Editing a nanobody against a YpoC-like domain-containing protein

The target is a YpoC-like domain-containing protein: MKEMTLSIPLQLKDPFFFPDLKVRVDTSHIIPYEPFFAYEILYFNEESPGSLPWVDHEYFINNILKSWREGEECLKTLFNKRSKDTLPLMKKSIAQAYMLLYWSNSMPVILNSDITPIDSLSIKPVNAGERMSFIRINPTLFHSFVQLSQLFVEQHKQYAKSLALKRAREN

The starting nanobody, numbered sequentially along its chain, is: QLQLVESGGGLVQAGGSLRLSCTASGSVFLMGWFRQGPGKEREFVAYIFWRSGRAYYADSVKGRFTISRDNAKNTLYLQMNSLKSEDTAVYYCAAQPSRDSRGLVWGKGTRVTVSS

Modelled complex:
């Protein structure tokens, strides 16, 4: 497989993550944050990403949560040191929060709130849209990191509950 | 609500061929096939992007199965060649009606039995 230059689809048009109109994607080695939302970019451009994280989501969500826990520990250290270099890891962590939110609802990530706002999701933290908006506006504040950490905990609980209920119905 | 109706399942000898069909009642963005063998979890087989025709296959069926669609008939096909006993399963048609759909719409399934 190969590297491709693809247009940012309308669903992912968001200057916070994508300052340019096009992005390069390595189709032979898909990393969901290089570029941000690589699976969605391929999917919305009708390229084959292989497995779809929002269809077969348990594996992909477990990987996102593992990566977040590692990033969370790193962010704690950076904020304790009052480092000015928190933004790159905060952006990655915010992207992972979108992945957790949407994939746990069996949807690809949609950043364009005119299409599918966070608050329309079936399982979500209380006031998730407003809280995510605050975090995105203030991504280098310690309070934003604390809120982001809380969103991960809350969404993970909602996802685990959703899986348990689904399994009970199937049994 | 989008409806999916499968057909074409049946009994076939190992090494044989079978063609499954699935007709959709409305617009689709992506359609595909999944299967569930006896005592196994449901597994992915193949999908196709409706407009472009670009397809993706599970490794276990690559080279033996061909997914295709007829836009005029709004129908998905799965041509299954060189069938093996491990291909025995209930085959499910699935679709995402739009790029922004929540989850997949599922058909009721069609049974394929491959005898040795």
């Amino acid at each position: 497989m190969k590297e491709m230059t693809l247009s940012i689809p309308l669903q992912l048009k968001d200057p916070f993550f994508f300052p340019d109109l096009k992005v390069r994607v390595d189709t032979s080695h898909i990393i969901p944050y290089e570029p941000f939302f690589a699976y969605e970019i391929l999917y919305f451009n009708e390229e084959s990403p292989g497995s779809l994280p929002w269809v077969d989501h348990e594996y992909f969500i477990n990987n996102i949560l593992k990566s977040w826990r590692e990033g969370e520990e790193c962010l704690k250290t950076l904020f304790n040191k009052r480092s000015k270099d928190t933004l790159p890891l905060m952006k990655k962590s915010i992207a992972q929060a979108y992945m957790l939110l949407y994939w746990s609802n069996s949807m690809p990530v949609i950043l364009n709130s005119d299409i599918t706002p966070i608050d329309s999701l079936s399982i979500k933290p209380v006031n998730a849209g407003e809280r995510m908006s605050f975090i995105r506006i203030n991504p280098t504040l310690f309070h934003s990191f604390v809120q982001l950490s809380q969103l991960f905990v809350e969404q993970h609980k909602q996802y685990a509950k959703s899986l348990a209920l689904k399994r009970a119905r199937e049994n | 609500q989008l409806q999916l109706v499968e057909s074409g399942g049946g009994l076939v000898q190992a090494g044989g061929s079978l063609r499954l069909s699935c007709t959709a009642s409305g617009s689709v963005f992506l359609m595909g096939w999944f299967r569930q063998g006896p005592g196994k979890e449901r597994e992915f087989v193949a999908y196709i992007f409706w407009r472009s025709g670009r397809a993706y296959y599970a490794d276990s069926v690559k080279g033996r199965f061909t997914i295709s669609r007829d836009n005029a008939k709004n129908t998905l096909y799965l041509q299954m060649n060189s069938l093996k006993s491990e291909d025995t399963a209930v085959y499910y048609c699935a679709a995402q009606p739009s790029r922004d759909s929540r989850g997949l719409v599922w058909g009721k399934g069609t049974r394929v039995t491959v005898s040795s």

All structures and binding effects here are model predictions, and experiments might show something different.

The first candidate is G103E. The binder's G103 makes a backbone-to-backbone hydrogen bond with target S106. Against the starting design, G103E is predicted to bind worse. It has no reliable placement on the target, so contacts cannot explain the loss. The starting design remains the template, meaning the best design so far, on which each new candidate is built.

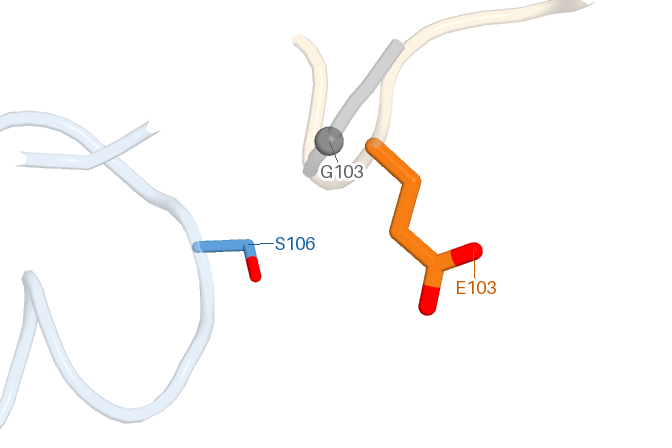
G103E beside target S106, with the old residue in gray, the new one in orange and the target in blue. These views use one predicted model apiece and draw its polar contacts as dashes; some don't hold up in repeat predictions, and the text doesn't count them.

Next comes S52N+R102P. The binder's S52 hydrogen-bonds to target E46, while its R102 rests against target M107 and hydrogen-bonds to target S120. Swap in both edits and the nanobody ends up a stronger predicted binder. N52 bonds to the backbone of target E46, and P102 keeps the M107 contact while giving up S120. Proline may stiffen the binder's loop, but neither edit can be credited alone. Both enter the template.

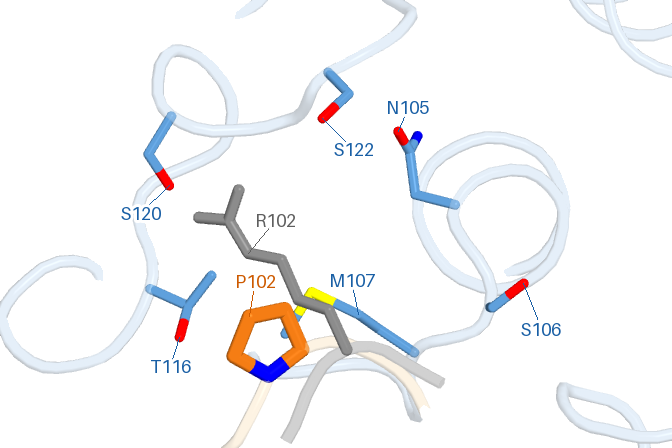
R102P with target N105, S106, M107, T116, S120 and S122.

F49Y adds a hydroxyl to a binder ring that lies against target Y43, E46 and E47. With this edit, predicted affinity for the target falls sharply. No dependable complex emerges. One inference is that the site has no room or hydrogen-bond partner for the hydroxyl.

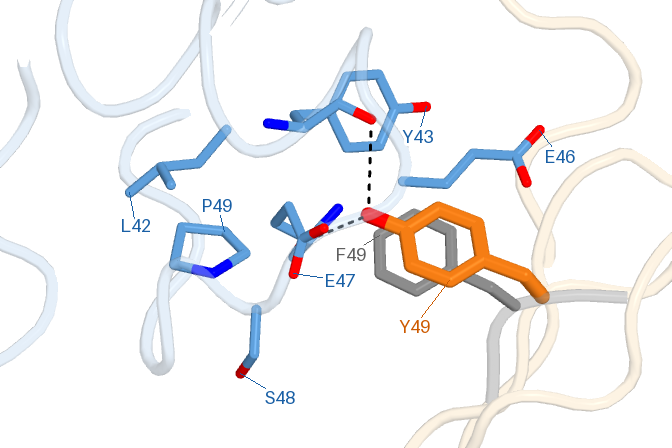
F49Y among target L42, Y43 and E46 through P49.

Y47F removes a hydroxyl. The binder's Y47 hydrogen-bonds to target S48 and the backbone of target G50, and touches target L52. Compared with the template, Y47F is predicted to be far worse. Its position on the target is uncertain, but phenylalanine cannot form side-chain hydrogen bonds, so a polar anchor has probably been lost.

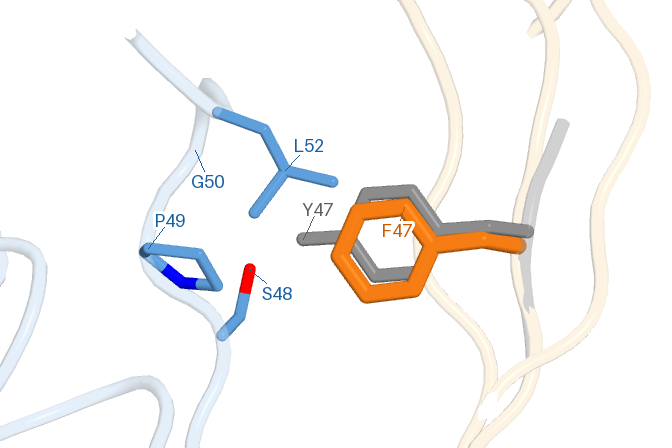
Y47F beside target S48, P49, G50 and L52.

G103E is now tried on the updated template, where the binder's glycine still bonds to the backbone of target S106. Swap in the glutamate and the model gives a much weaker binder. Again there is no trustworthy placement. Either bulk or negative charge could be responsible.

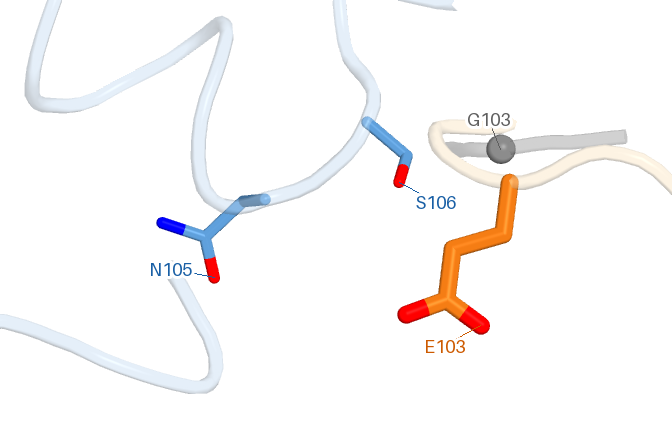
G103E near target N105 and S106.

G103Q replaces the same glycine, the partner of target S106, with a neutral side chain of about glutamate's size. Predicted affinity for the target is roughly maintained. Q103 has no lasting contact, and binder L30 leaves target Y43. Since both the bulk and the loss of the backbone bond are tolerated, charge is the likelier problem with glutamate. The template keeps glycine.

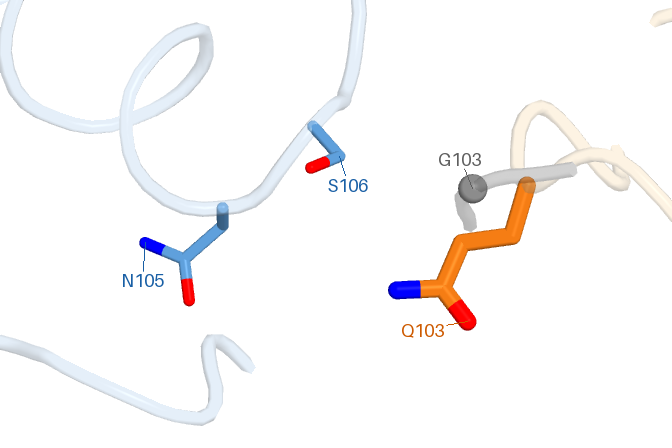
G103Q near target N105 and S106.

D100N neutralizes a binder aspartate that hydrogen-bonds to target Q11 and sits against it and target I115. Set against the template, D100N is predicted to bind better. N100 retains the hydrogen bond and lies against target I110 and I115, where an amide is probably easier to bury than a charge. Elsewhere, binder L30 loses touch with target Y43, and binder E41 is no longer close to the like-charged target E58, which may also help. D100N is carried forward.

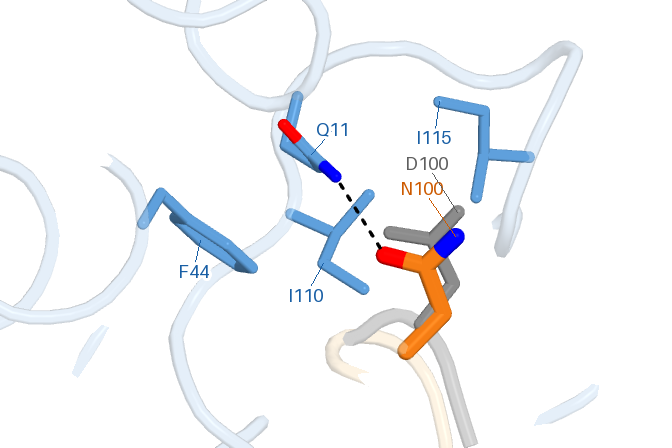
D100N with target Q11, F44, I110 and I115.

R54N replaces a binder arginine that lies along target E47 and forms a salt bridge with it. Put in asparagine and the nanobody is expected to bind more strongly. N54 trades those contacts for a hydrogen bond to the backbone of target E46. A salt bridge can be worth little once a long side chain is immobilized and stripped of water, which may explain the gain. R54N joins the template.

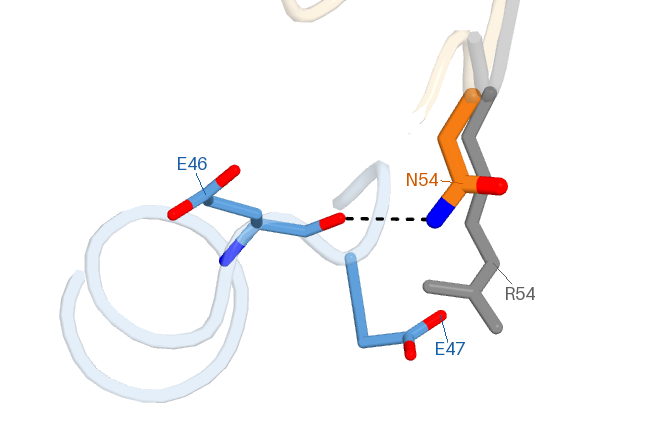
R54N beside target E46 and E47.

R99W replaces another binder arginine, which leans on target F44 and forms a salt bridge with target E46. Here, predicted affinity worsens greatly. W99 touches target Q11, F44, I110 and I115, and its backbone bonds to target Y43. However, the salt bridge is gone, binder N100 loses target Q11 and I115, and binder F49 loses target S48. The large ring seems to gain its contacts by displacing N100.

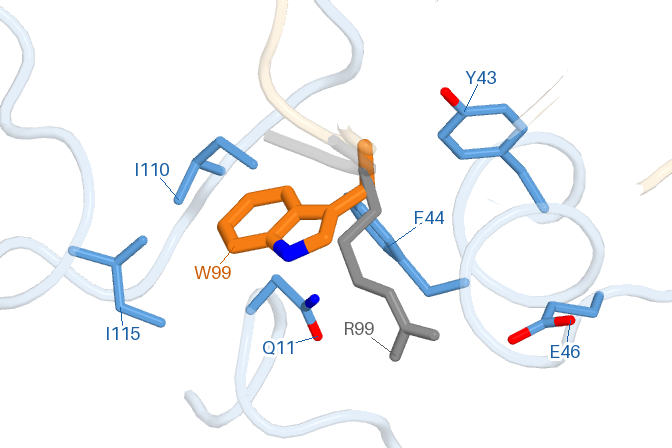
R99W among target Q11, Y43, F44, E46, I110 and I115.

N54G+G103T changes binder residues that hydrogen-bond to the target backbone, at E46 and S106 respectively. Relative to the template, the pair is predicted to be worse. Neither new residue holds a stable contact, and binder L104 slips off target V55. Any of these losses could contribute, and the effects of the two edits cannot be separated.

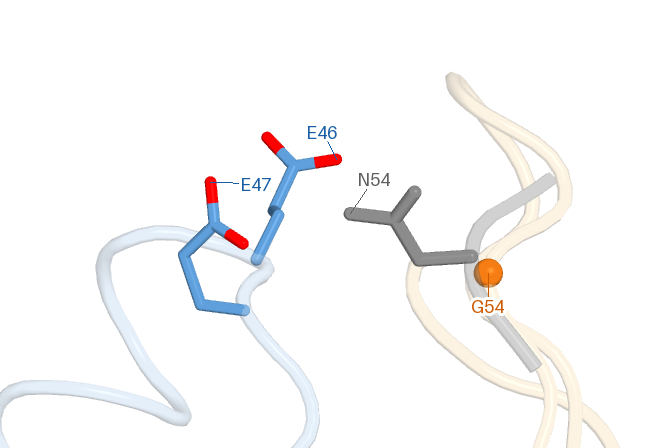
N54G beside target E46 and E47.

L104A shortens the binder leucine that meets target V55. Swap in alanine and the result is a weaker predicted binder. A104 has no persistent contact, probably because a methyl group is too short to cover the valine's hydrophobic surface.

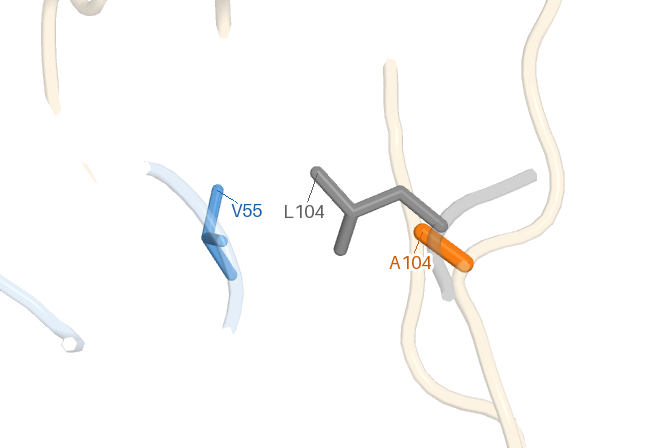
L104A beside target V55.

Y56I+L104Y alters the binder tyrosine lying over target G50 together with the leucine against target V55. Computed affinity for the target drops steeply. The complex is too uncertain for its contacts to be read. Isoleucine may fit poorly over glycine, or tyrosine may crowd the valine, but the pair does not tell us which.

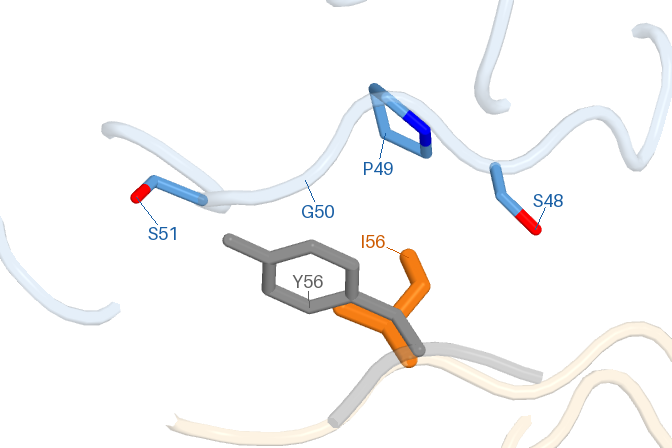
Y56I with target S48, P49, G50 and S51.

Y56Q changes only the binder tyrosine over target G50. Versus the template, Y56Q is predicted to bind worse. Q56 still reaches that glycine, although binder F49 loses contact with target S48. Glycine leaves the target's backbone exposed, and a flat ring plausibly covers it better than a flexible polar chain does.

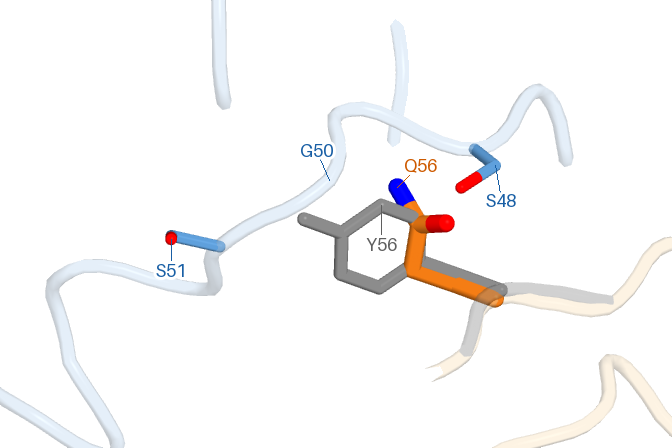
Y56Q with target S48, G50 and S51.

In R51S+G103E, the binder's R51 starts out against target E46, forming a salt bridge, and its G103 bonds to target S106. Make both swaps and the modelled binder ends up weaker. S51 hydrogen-bonds to target E46, E103 finds no regular partner, and binder Y47 stops pressing against target G50. G103E is unfavorable alone on earlier templates, so this result does not show that R51 is required.

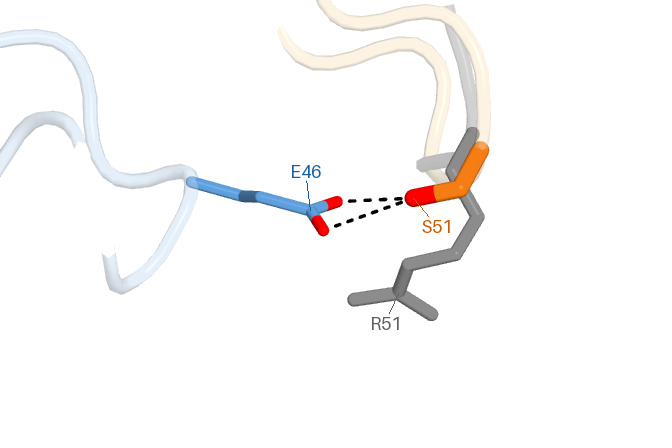
R51S beside target E46.

Q96Y puts an aromatic ring in place of a binder glutamine that hydrogen-bonds to target Y43. With Q96Y, predicted affinity for the target improves. Y96 settles against target W54 and V55, while the old hydrogen bond disappears, as does the one between binder G103 and target S106. Burying hydrophobic surface probably outweighs those losses. Q96Y enters the template.

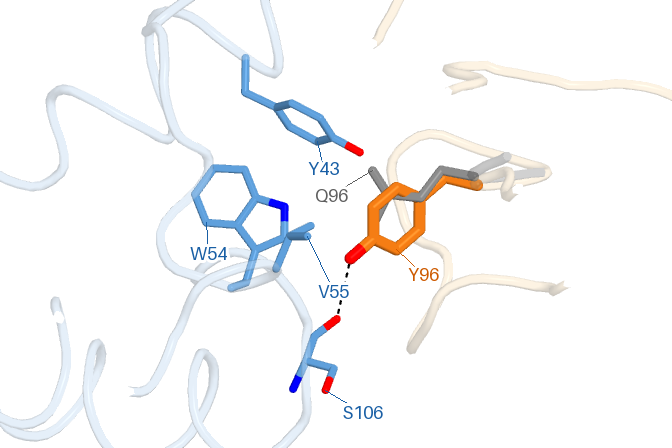
Q96Y with target Y43, W54, V55 and S106.

F29V replaces a binder ring resting on target Y43 and E46 with a small branched side chain. Against the template, F29V is predicted to be far worse. No convincing bound arrangement is found. Valine presumably lacks the reach and flat face needed to cover the target's tyrosine.

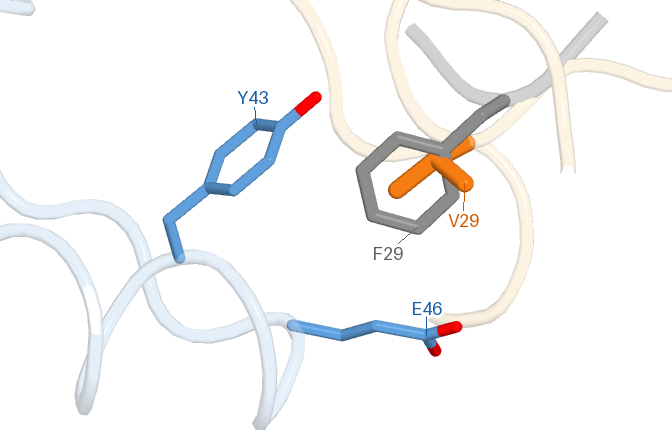
F29V beside target Y43 and E46.

The best design carries S52N+R54N+Q96Y+D100N+R102P, has a confidently modelled interface, and is predicted to bind far better than the start: QLQLVESGGGLVQAGGSLRLSCTASGSVFLMGWFRQGPGKEREFVAYIFWRNGNAYYADSVKGRFTISRDNAKNTLYLQMNSLKSEDTAVYYCAAYPSRNSPGLVWGKGTRVTVSS

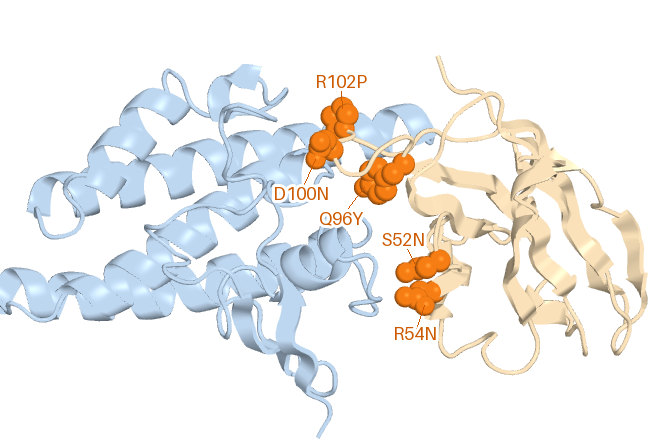
The whole final complex, with the target in pale blue, the binder in pale orange and side chains that differ from the start as orange spheres.

The predictions favor a binder that covers the target from helical Y43 through the following loop with aromatic rings. That means phenylalanine at binder positions 29 and 49 against target Y43 and E46, tyrosine at 47 to hydrogen-bond with target S48 and G50, and tyrosine at 56 over that same glycine. The hydrophobic patch at target W54 and V55 favors the binder's Y96, with its L104 and unedited F34 also meeting the valine.

Around target E46, the favored arrangement combines salt bridges from binder R99 and R51 with asparagines at 52 and 54 that bond to the target's backbone. Single edits support R99 and N54, whereas R51, N52 and the binder's loop proline P102 are tested only in pairs. Binder position 100 favors a neutral amide beside target Q11, I110 and I115.

The predictions argue against exchanging phenylalanine and tyrosine at binder positions 47 and 49, shrinking 29 or 104, removing the ring at 56, placing tryptophan at 99, and having an acidic side chain at 100 or 103.